# A minibinder for argininosuccinate lyase, swap by swap

On this target, a Paracoccaceae sequence annotated as argininosuccinate lyase and possibly just one domain, the binder covers two exposed strand edges, the hydrophobic side chains beside them and an acidic face. The 75-residue minibinder pairs strands 1 and 2 with the edges, lays its helix across the acidic face and rests strand 3 against target loops. Every structure and binding outcome here is computed, and none of these binders has been made or assayed.

Target sequence: MIGRSAFTVVALAAMTLPALADDVTFTLSNMSSADLTEFYASPVGNDNWEENILGGGVLSAGASGEVTINGAQGCDYDLRMVFADGDVVEDSSNICDTATYTIQ

Starting binder: QPEVTVRRRRRGGPSEREERARRRRAAKKAAKAAALRAGAKFSLEPYNVYMRIYNPDGSVREIIVRMYREVLLQQ

Backbone model:
Amino acid sequence: MIGRSAFTVVALAAMTLPALADDVTFTLSNMSSADLTEFYASPVGNDNWEENILGGGVLSAGASGEVTINGAQGCDYDLRMVFADGDVVEDSSNICDTATYTIQ
Amino acid sequence: QPEVTVRRRRRGGPSEREERARRRRAAKKAAKAAALRAGAKFSLEPYNVYMRIYNPDGSVREIIVRMYREVLLQQ
Repeated sequence: MIGRSAFTVVALAAMTLPALADDVTFTLSNMSSADLTEFYASPVGNDNWEENILGGGVLSAGASGEVTINGAQGCDYDLRMVFADGDVVEDSSNICDTATYTIQ
Repeated sequence: QPEVTVRRRRRGGPSEREERARRRRAAKKAAKAAALRAGAKFSLEPYNVYMRIYNPDGSVREIIVRMYREVLLQQ
């Protein structure tokens, strides 16, 4: 009689909730001395995905823009910035925790 | 920490952040290639990116870009 029932291991079915995609917004501030002519932001590992987010426009030296990514897939993003003087900067950022990304 | 600053004028080679980014991207590409060889399947999921640019002349430009990302299908 007994006793054995005492320890039902509740297998916690950790319900893995589906990952919810959240919109992420940050400010891109070009505080450098060169115009930014291309800007890319992609989840790490996605190589066939990219359009230039500036859409043929320019983020001038001293200008800023608000960037909103609908349904960001996670927070780790690779960034690529191409400038009118030919400089290229690549970085990674947690875009969920970044309010302003400043280039200097 | 809401503010991140990157300096583009470098006197040496790429920063530690840039090198980490390149290594992570390479590692992810290798992992995807391995997953494909093991039979994993991926699909493309569309998403939008919006940008609002405040130009020095006071004008505002709004841009919408349709982009695609790869999503692992459940096996």

Each variant is built from and compared with the parent sequence, the best design so far. Swaps are always in the binder, and target residues are marked as such.

## Variant 1

What do R9Q in a loop, K28A in the helix and V65A in strand 3 do together?

Prediction: Predicted affinity is about unchanged, and the parent sequence stays. Position 9 remains peripheral. A28 keeps the lysine's contact with target G45 but loses target V44. V65 lies against target E51 and I53, whereas the smaller alanine only grazes that loop.

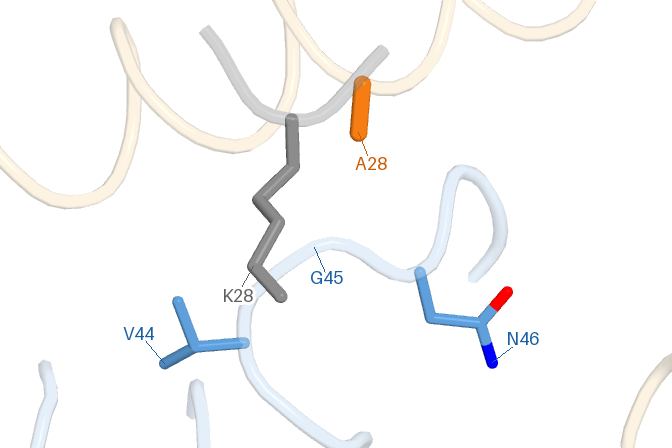
K28A, with the old side chain in gray, the new one in orange and target V44, G45 and N46 in blue. Only one of the repeated predictions is pictured each time, with dashes for its possible hydrogen bonds; the description keeps to bonds found in a majority of the models.

## Variant 2

What about R9Q and K28A alone?

Prediction: This variant outperforms the parent sequence in silico, and both swaps carry forward. A28 again rests on target G45, and binder R24 gains a salt bridge to target D78. Only V65A separates this from variant 1, so trimming that valine appears to cancel the benefit in this background.

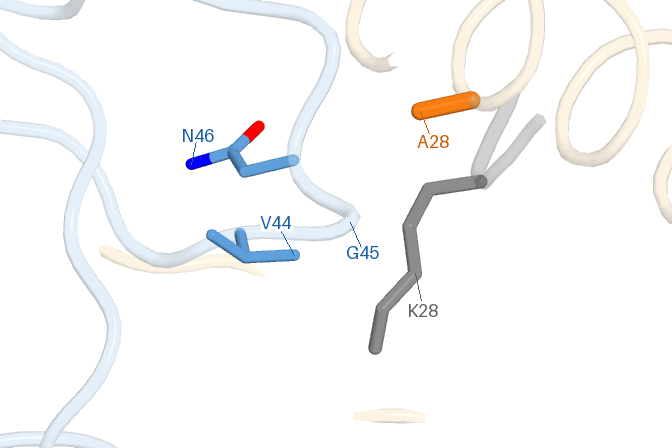
K28A beside target V44, G45 and N46.

## Variant 3

How do P2E near the N terminus and E18S in the helix fare?

Prediction: The variant is predicted to bind about equally well and is not kept. E2 adds backbone hydrogen bonds to target D97 and T100, while S18 exchanges packing against target E90 for a hydrogen bond to its backbone. The extra hydrogen bonding brings no evident net gain.

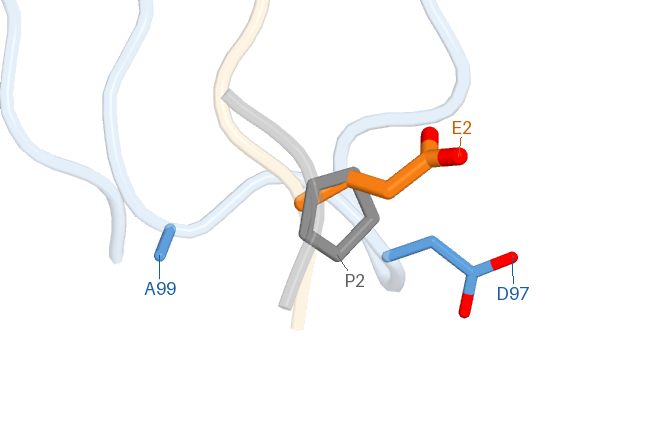
P2E beside target D97 and A99.

## Variant 4

What follows from A21H and R25N in the helix, with R61L in strand 3?

Prediction: Predicted affinity decreases, so the swaps are dropped. R25 lies against target W49 and forms a salt bridge with target D78; the shorter, neutral asparagine only hydrogen-bonds to the backbone of target G45. H21 reaches both abandoned residues, apparently without compensating. Position 61 stays marginal, and binder R22 loses its salt bridge to target E90.

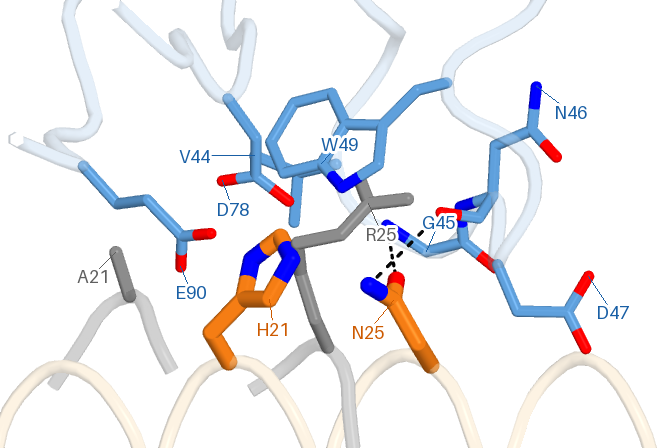
R25N and A21H near target G45, W49, D78 and E90.

## Variant 5

How does the binder respond to R8L, just after strand 1, and I63W in strand 3?

Prediction: It is predicted to bind more weakly, and the parent sequence stands. Leucine finds hydrophobic company in target M81, V89 and Y101 but cannot replace arginine's salt bridges to target D85 and D87. W63 keeps contact with target L54, making the lost charge the likelier cause.

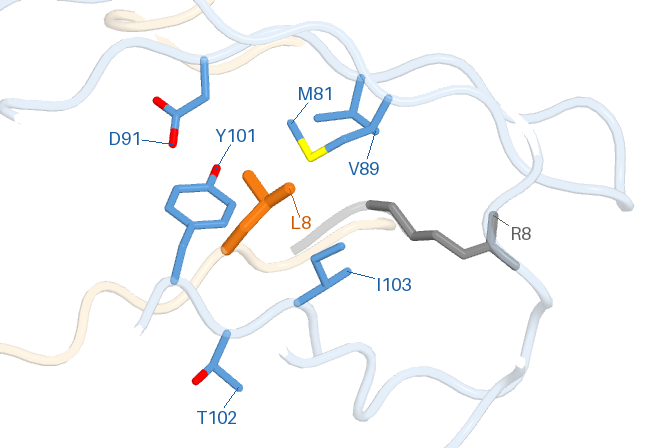
R8L near target M81, V89 and Y101, with the old binder overlaid on the new pose.

## Variant 6

What happens with R25L in the helix and R52Y in strand 2?

Prediction: The pair underperforms in silico and is discarded. Y52 preserves backbone pairing with target E66. L25 touches target G45 but gives up target W49 and the salt bridge to target D78. As in variant 4, this suggests that the site prefers a long, positive side chain.

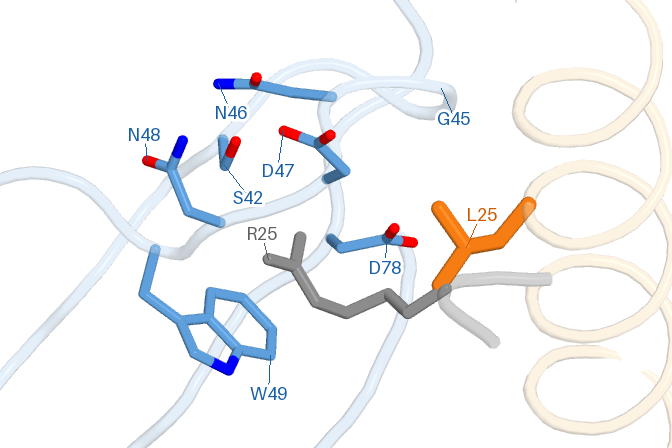
R25L near target G45, W49 and D78.

## Variant 7

What is the effect of V4R in strand 1 and L44K in strand 2?

Prediction: Predicted affinity increases, and both swaps join the parent sequence. R4 retains valine's backbone pairing and contact with target Y101, and adds a salt bridge to target D91. Position 44 has no lasting target contact either way, so the new charge pair is the plausible contributor, though it is not isolated.

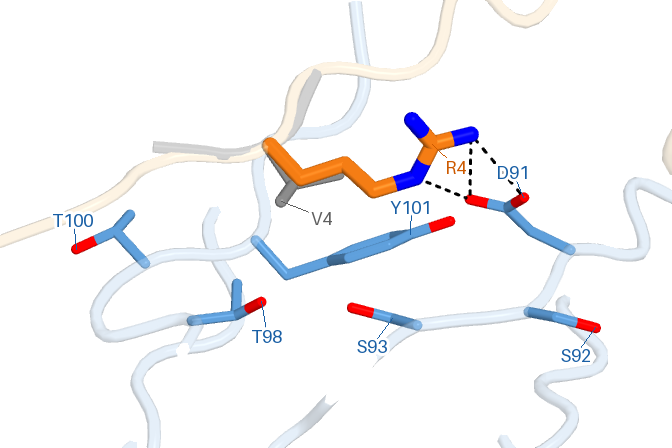
V4R near target D91, T100 and Y101.

## Variant 8

How does E3G, before strand 1, combine with E18A and A33E in the helix?

Prediction: The combination is predicted to bind better and becomes the parent sequence. A18 still touches target E90 but loses the hydrogen bond to its backbone. G3 only brushes the target, and E33 has no stable contact. Removing glutamates near an acidic surface may ease repulsion; binder V6 also gains contact with target V89.

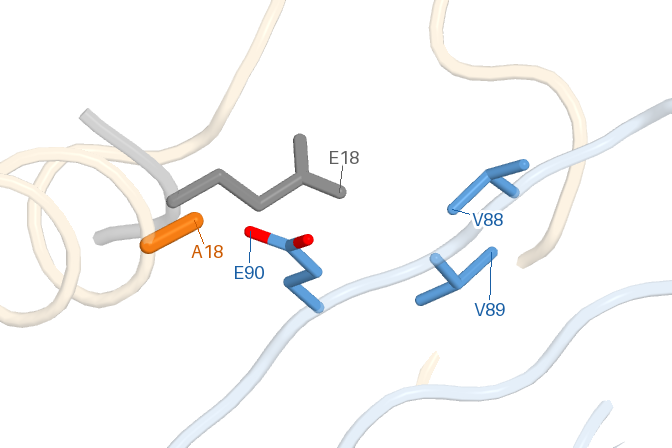
E18A beside target V88, V89 and E90.

## Variant 9

What comes of A18Q in the helix, with M51R and I53L in strand 2?

Prediction: Predicted affinity decreases sharply, and nothing is kept. In the parent sequence, binder M51 and I53 cover a hydrophobic patch including target L54, L59 and V67. Now the pose shifts: R51 forms a salt bridge with target E51, L53 moves to target E50 and E51, and Q18 meets target D85. The cost of burying a charge in the patch may drive the rearrangement.

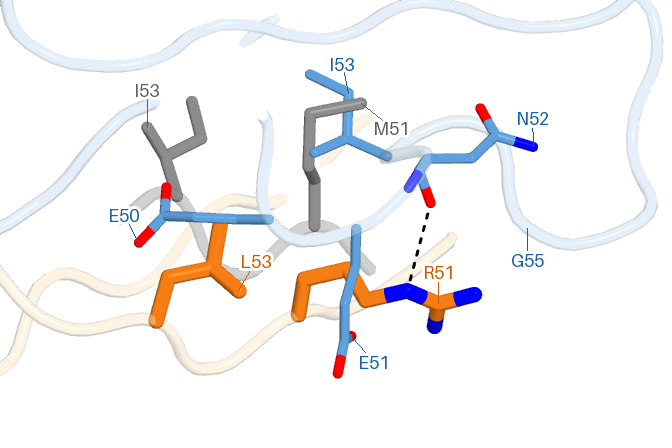
M51R and I53L near target E50, E51, N52 and I53, with the old binder overlaid on the new pose.

## Variant 10

How do V6M, N55I and V71I, one in each strand, affect binding?

Prediction: The variant is predicted to bind worse and is set aside. M6 keeps valine's contacts and adds target M81. I55 loses asparagine's faint contacts, its neighbor P56 leaves target G62 and A63, and position 71 remains uninvolved. That loosened loop may matter, but the contacts give no clear cause.

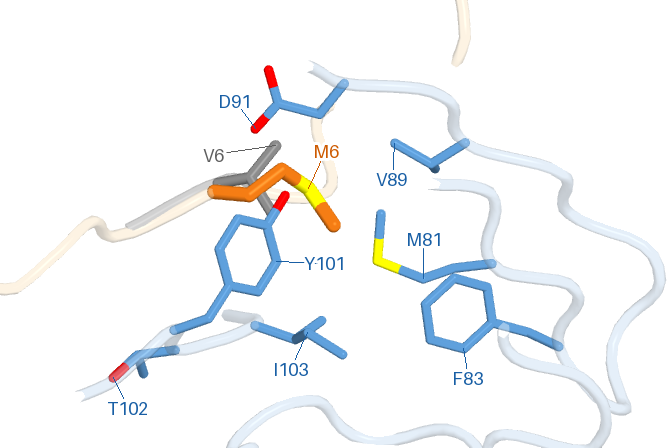
V6M among target M81, V89, Y101 and I103.

## Variant 11

What if tyrosines enter through R8Y and, in strand 2, E45Y?

Prediction: This variant underperforms in silico, leaving the parent sequence in place. Y8 lies against target V89, D91 and Y101, without salt bridges to target D85 and D87. Since position 45 has no persistent target contact, the result again points toward the loss of R8.

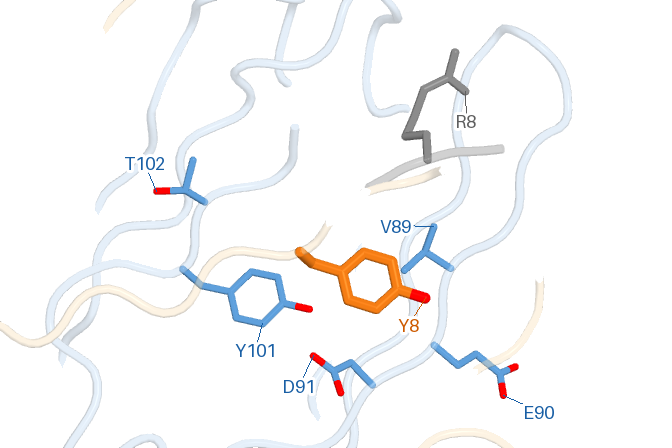
R8Y near target V89, D91 and Y101, with the old binder overlaid on the new pose.

## Variant 12

How does R8M fare alongside I53W in strand 2?

Prediction: The pair is predicted to bind far more weakly and is dropped. Methionine forfeits the salt bridges to target D85 and D87, and binder R4 loses its own to target D91. W53 spreads beyond target L59 onto target L54, G57 and V58. Its bulk may add to the penalty, but the two swaps cannot be separated.

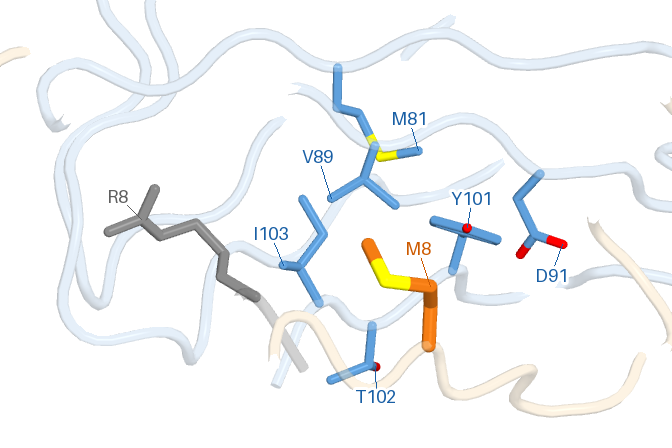
R8M near target M81, V89 and I103, with the old binder overlaid on the new pose.

## Variant 13

What do R61E, V65A and L73I, all in strand 3, do?

Prediction: The variant is predicted to bind more tightly, and all three swaps carry forward. A65 keeps contact with target I53, E61 skims target V58, and I73 has no steady partner. These contacts do not explain the gain. V65A, apparently unhelpful earlier, is at least tolerated in this company.

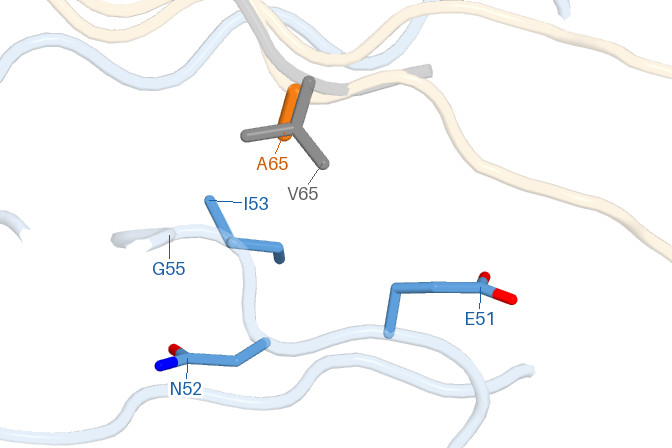
V65A beside target E51, N52 and I53.

## Variant 14

What results from R4A in strand 1 and R25K in the helix?

Prediction: The variant underperforms by a wide margin in silico and is not retained. A4 keeps the backbone pairing but loses the salt bridge to target D91. K25 preserves both the contact with target W49 and the salt bridge to target D78. R4A therefore looks more costly, although lysine may be an imperfect substitute.

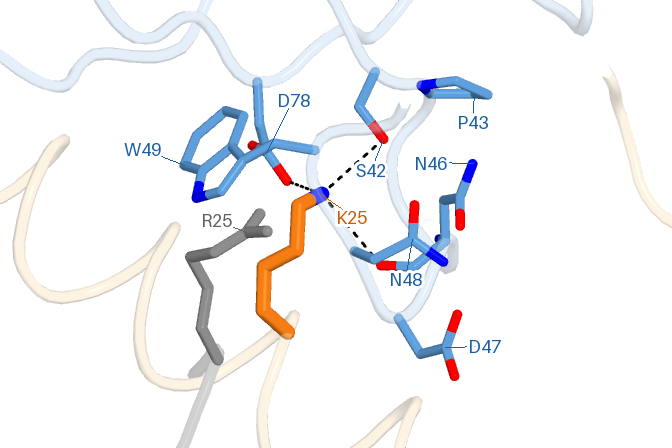
R25K near target S42, N46, W49 and D78.

## Variant 15

What about R4Q, together with Q9R in the loop and Y54F in strand 2?

Prediction: Predicted affinity holds roughly level, so the parent sequence stays. Q4 replaces the salt bridge with hydrogen bonds to target D91, S93 and the backbone of target S92, suggesting that polar reach can stand in for charge. F54 keeps tyrosine's contacts with target S64 and E66, while R9 finds no lasting partner.

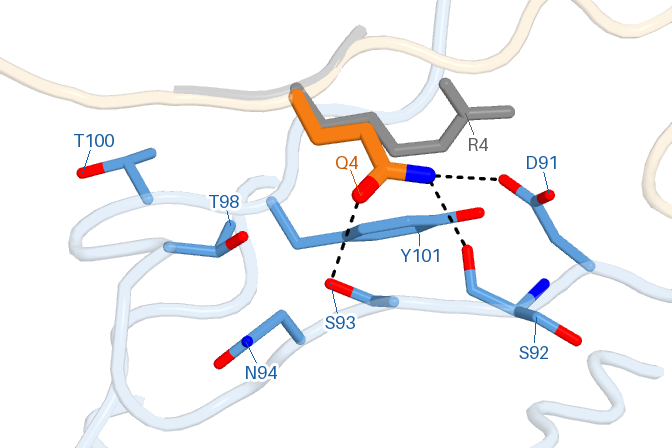
R4Q near target D91, S92, S93 and Y101.

## Variant 16

How does the binder respond to G3E, with R17S and A28K in the helix?

Prediction: It is predicted to bind worse, and the swaps are discarded. Short, neutral S17 loses arginine's salt bridge to target D91. E3 remains peripheral, and K28 adds contact with target G45. The lost bridge is a plausible cause, but the other two swaps undo parts of earlier gains and may share the cost.

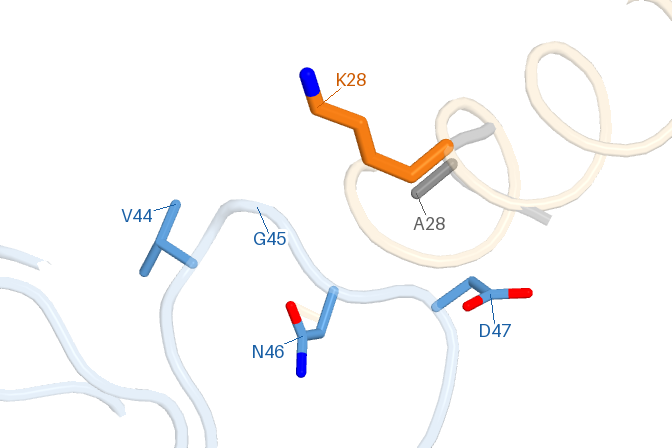
A28K beside target V44, G45, N46 and D47.

## Variant 17

What follows from K32Y in the helix, I53K in strand 2 and M67K in strand 3?

Prediction: Predicted affinity decreases greatly, and the parent sequence is unchanged. K53 brings a charge beside hydrophobic target V58 and L59. K67 gains a salt bridge to target E50 but loses methionine's contact with target E51 and I53, while Y32 has no stable contact. Replacing hydrophobic cover with charges probably costs more than the new bridge returns.

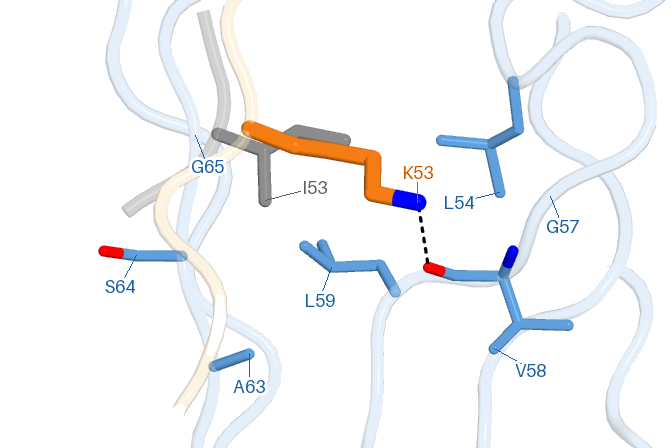
I53K near target L54, V58 and L59.

## The resulting design

The best design is variant 13, predicted to bind far better than the start. It carries E3G, V4R, R9Q, E18A, K28A, A33E, L44K, R61E, V65A and L73I, and its interface is modelled with confidence.

Final binder: QPGRTVRRQRRGGPSERAERARRRRAAAKAAKEAALRAGAKFSKEPYNVYMRIYNPDGSVEEIIARMYREVLIQQ

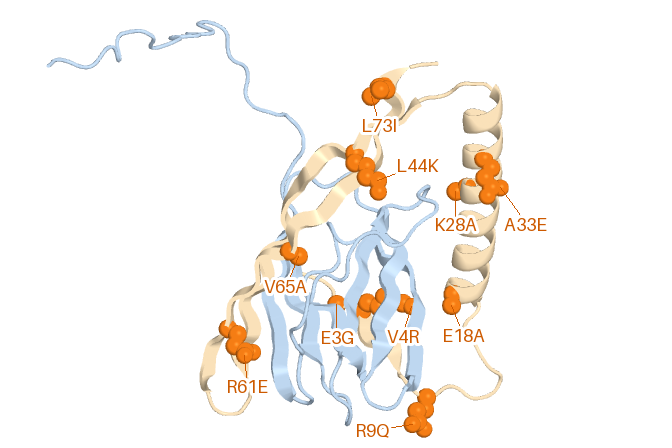
The final complex, with the target in pale blue, the binder in pale orange and side chains that differ from the start as orange spheres.

## What this target wants from a binder

The predictions favor backbone pairing along both target edges. Binder positions 4, 6 and 8 pair with target T100, T102 and Q104, while positions 48, 50, 52 and 54 pair with target N70, T68, E66 and S64. Beside these edges, the favored side chains are aliphatic: binder V6 against target V89, Y101 and I103, and binder V49, M51, I53, I63 and M67 over the patch around target I53, L54 and L59.

On the acidic face, the predictions favor long, positive side chains: R8 for target D85 and D87, R17 for target D91, R22 for target E90, and R24 and R25 for target D78. Position 4 appears to want a polar side chain that reaches target D91, whether arginine or glutamine. Alanine suffices at positions 18 and 28.

The changes to avoid are hydrophobic replacements for R8, short or neutral residues at 17 and 25, alanine at 4, and charges on the hydrophobic patch. These preferences are inferred from swaps made in groups, and they repeatedly suggest that a new contact does not raise predicted affinity when it displaces a better-matched one.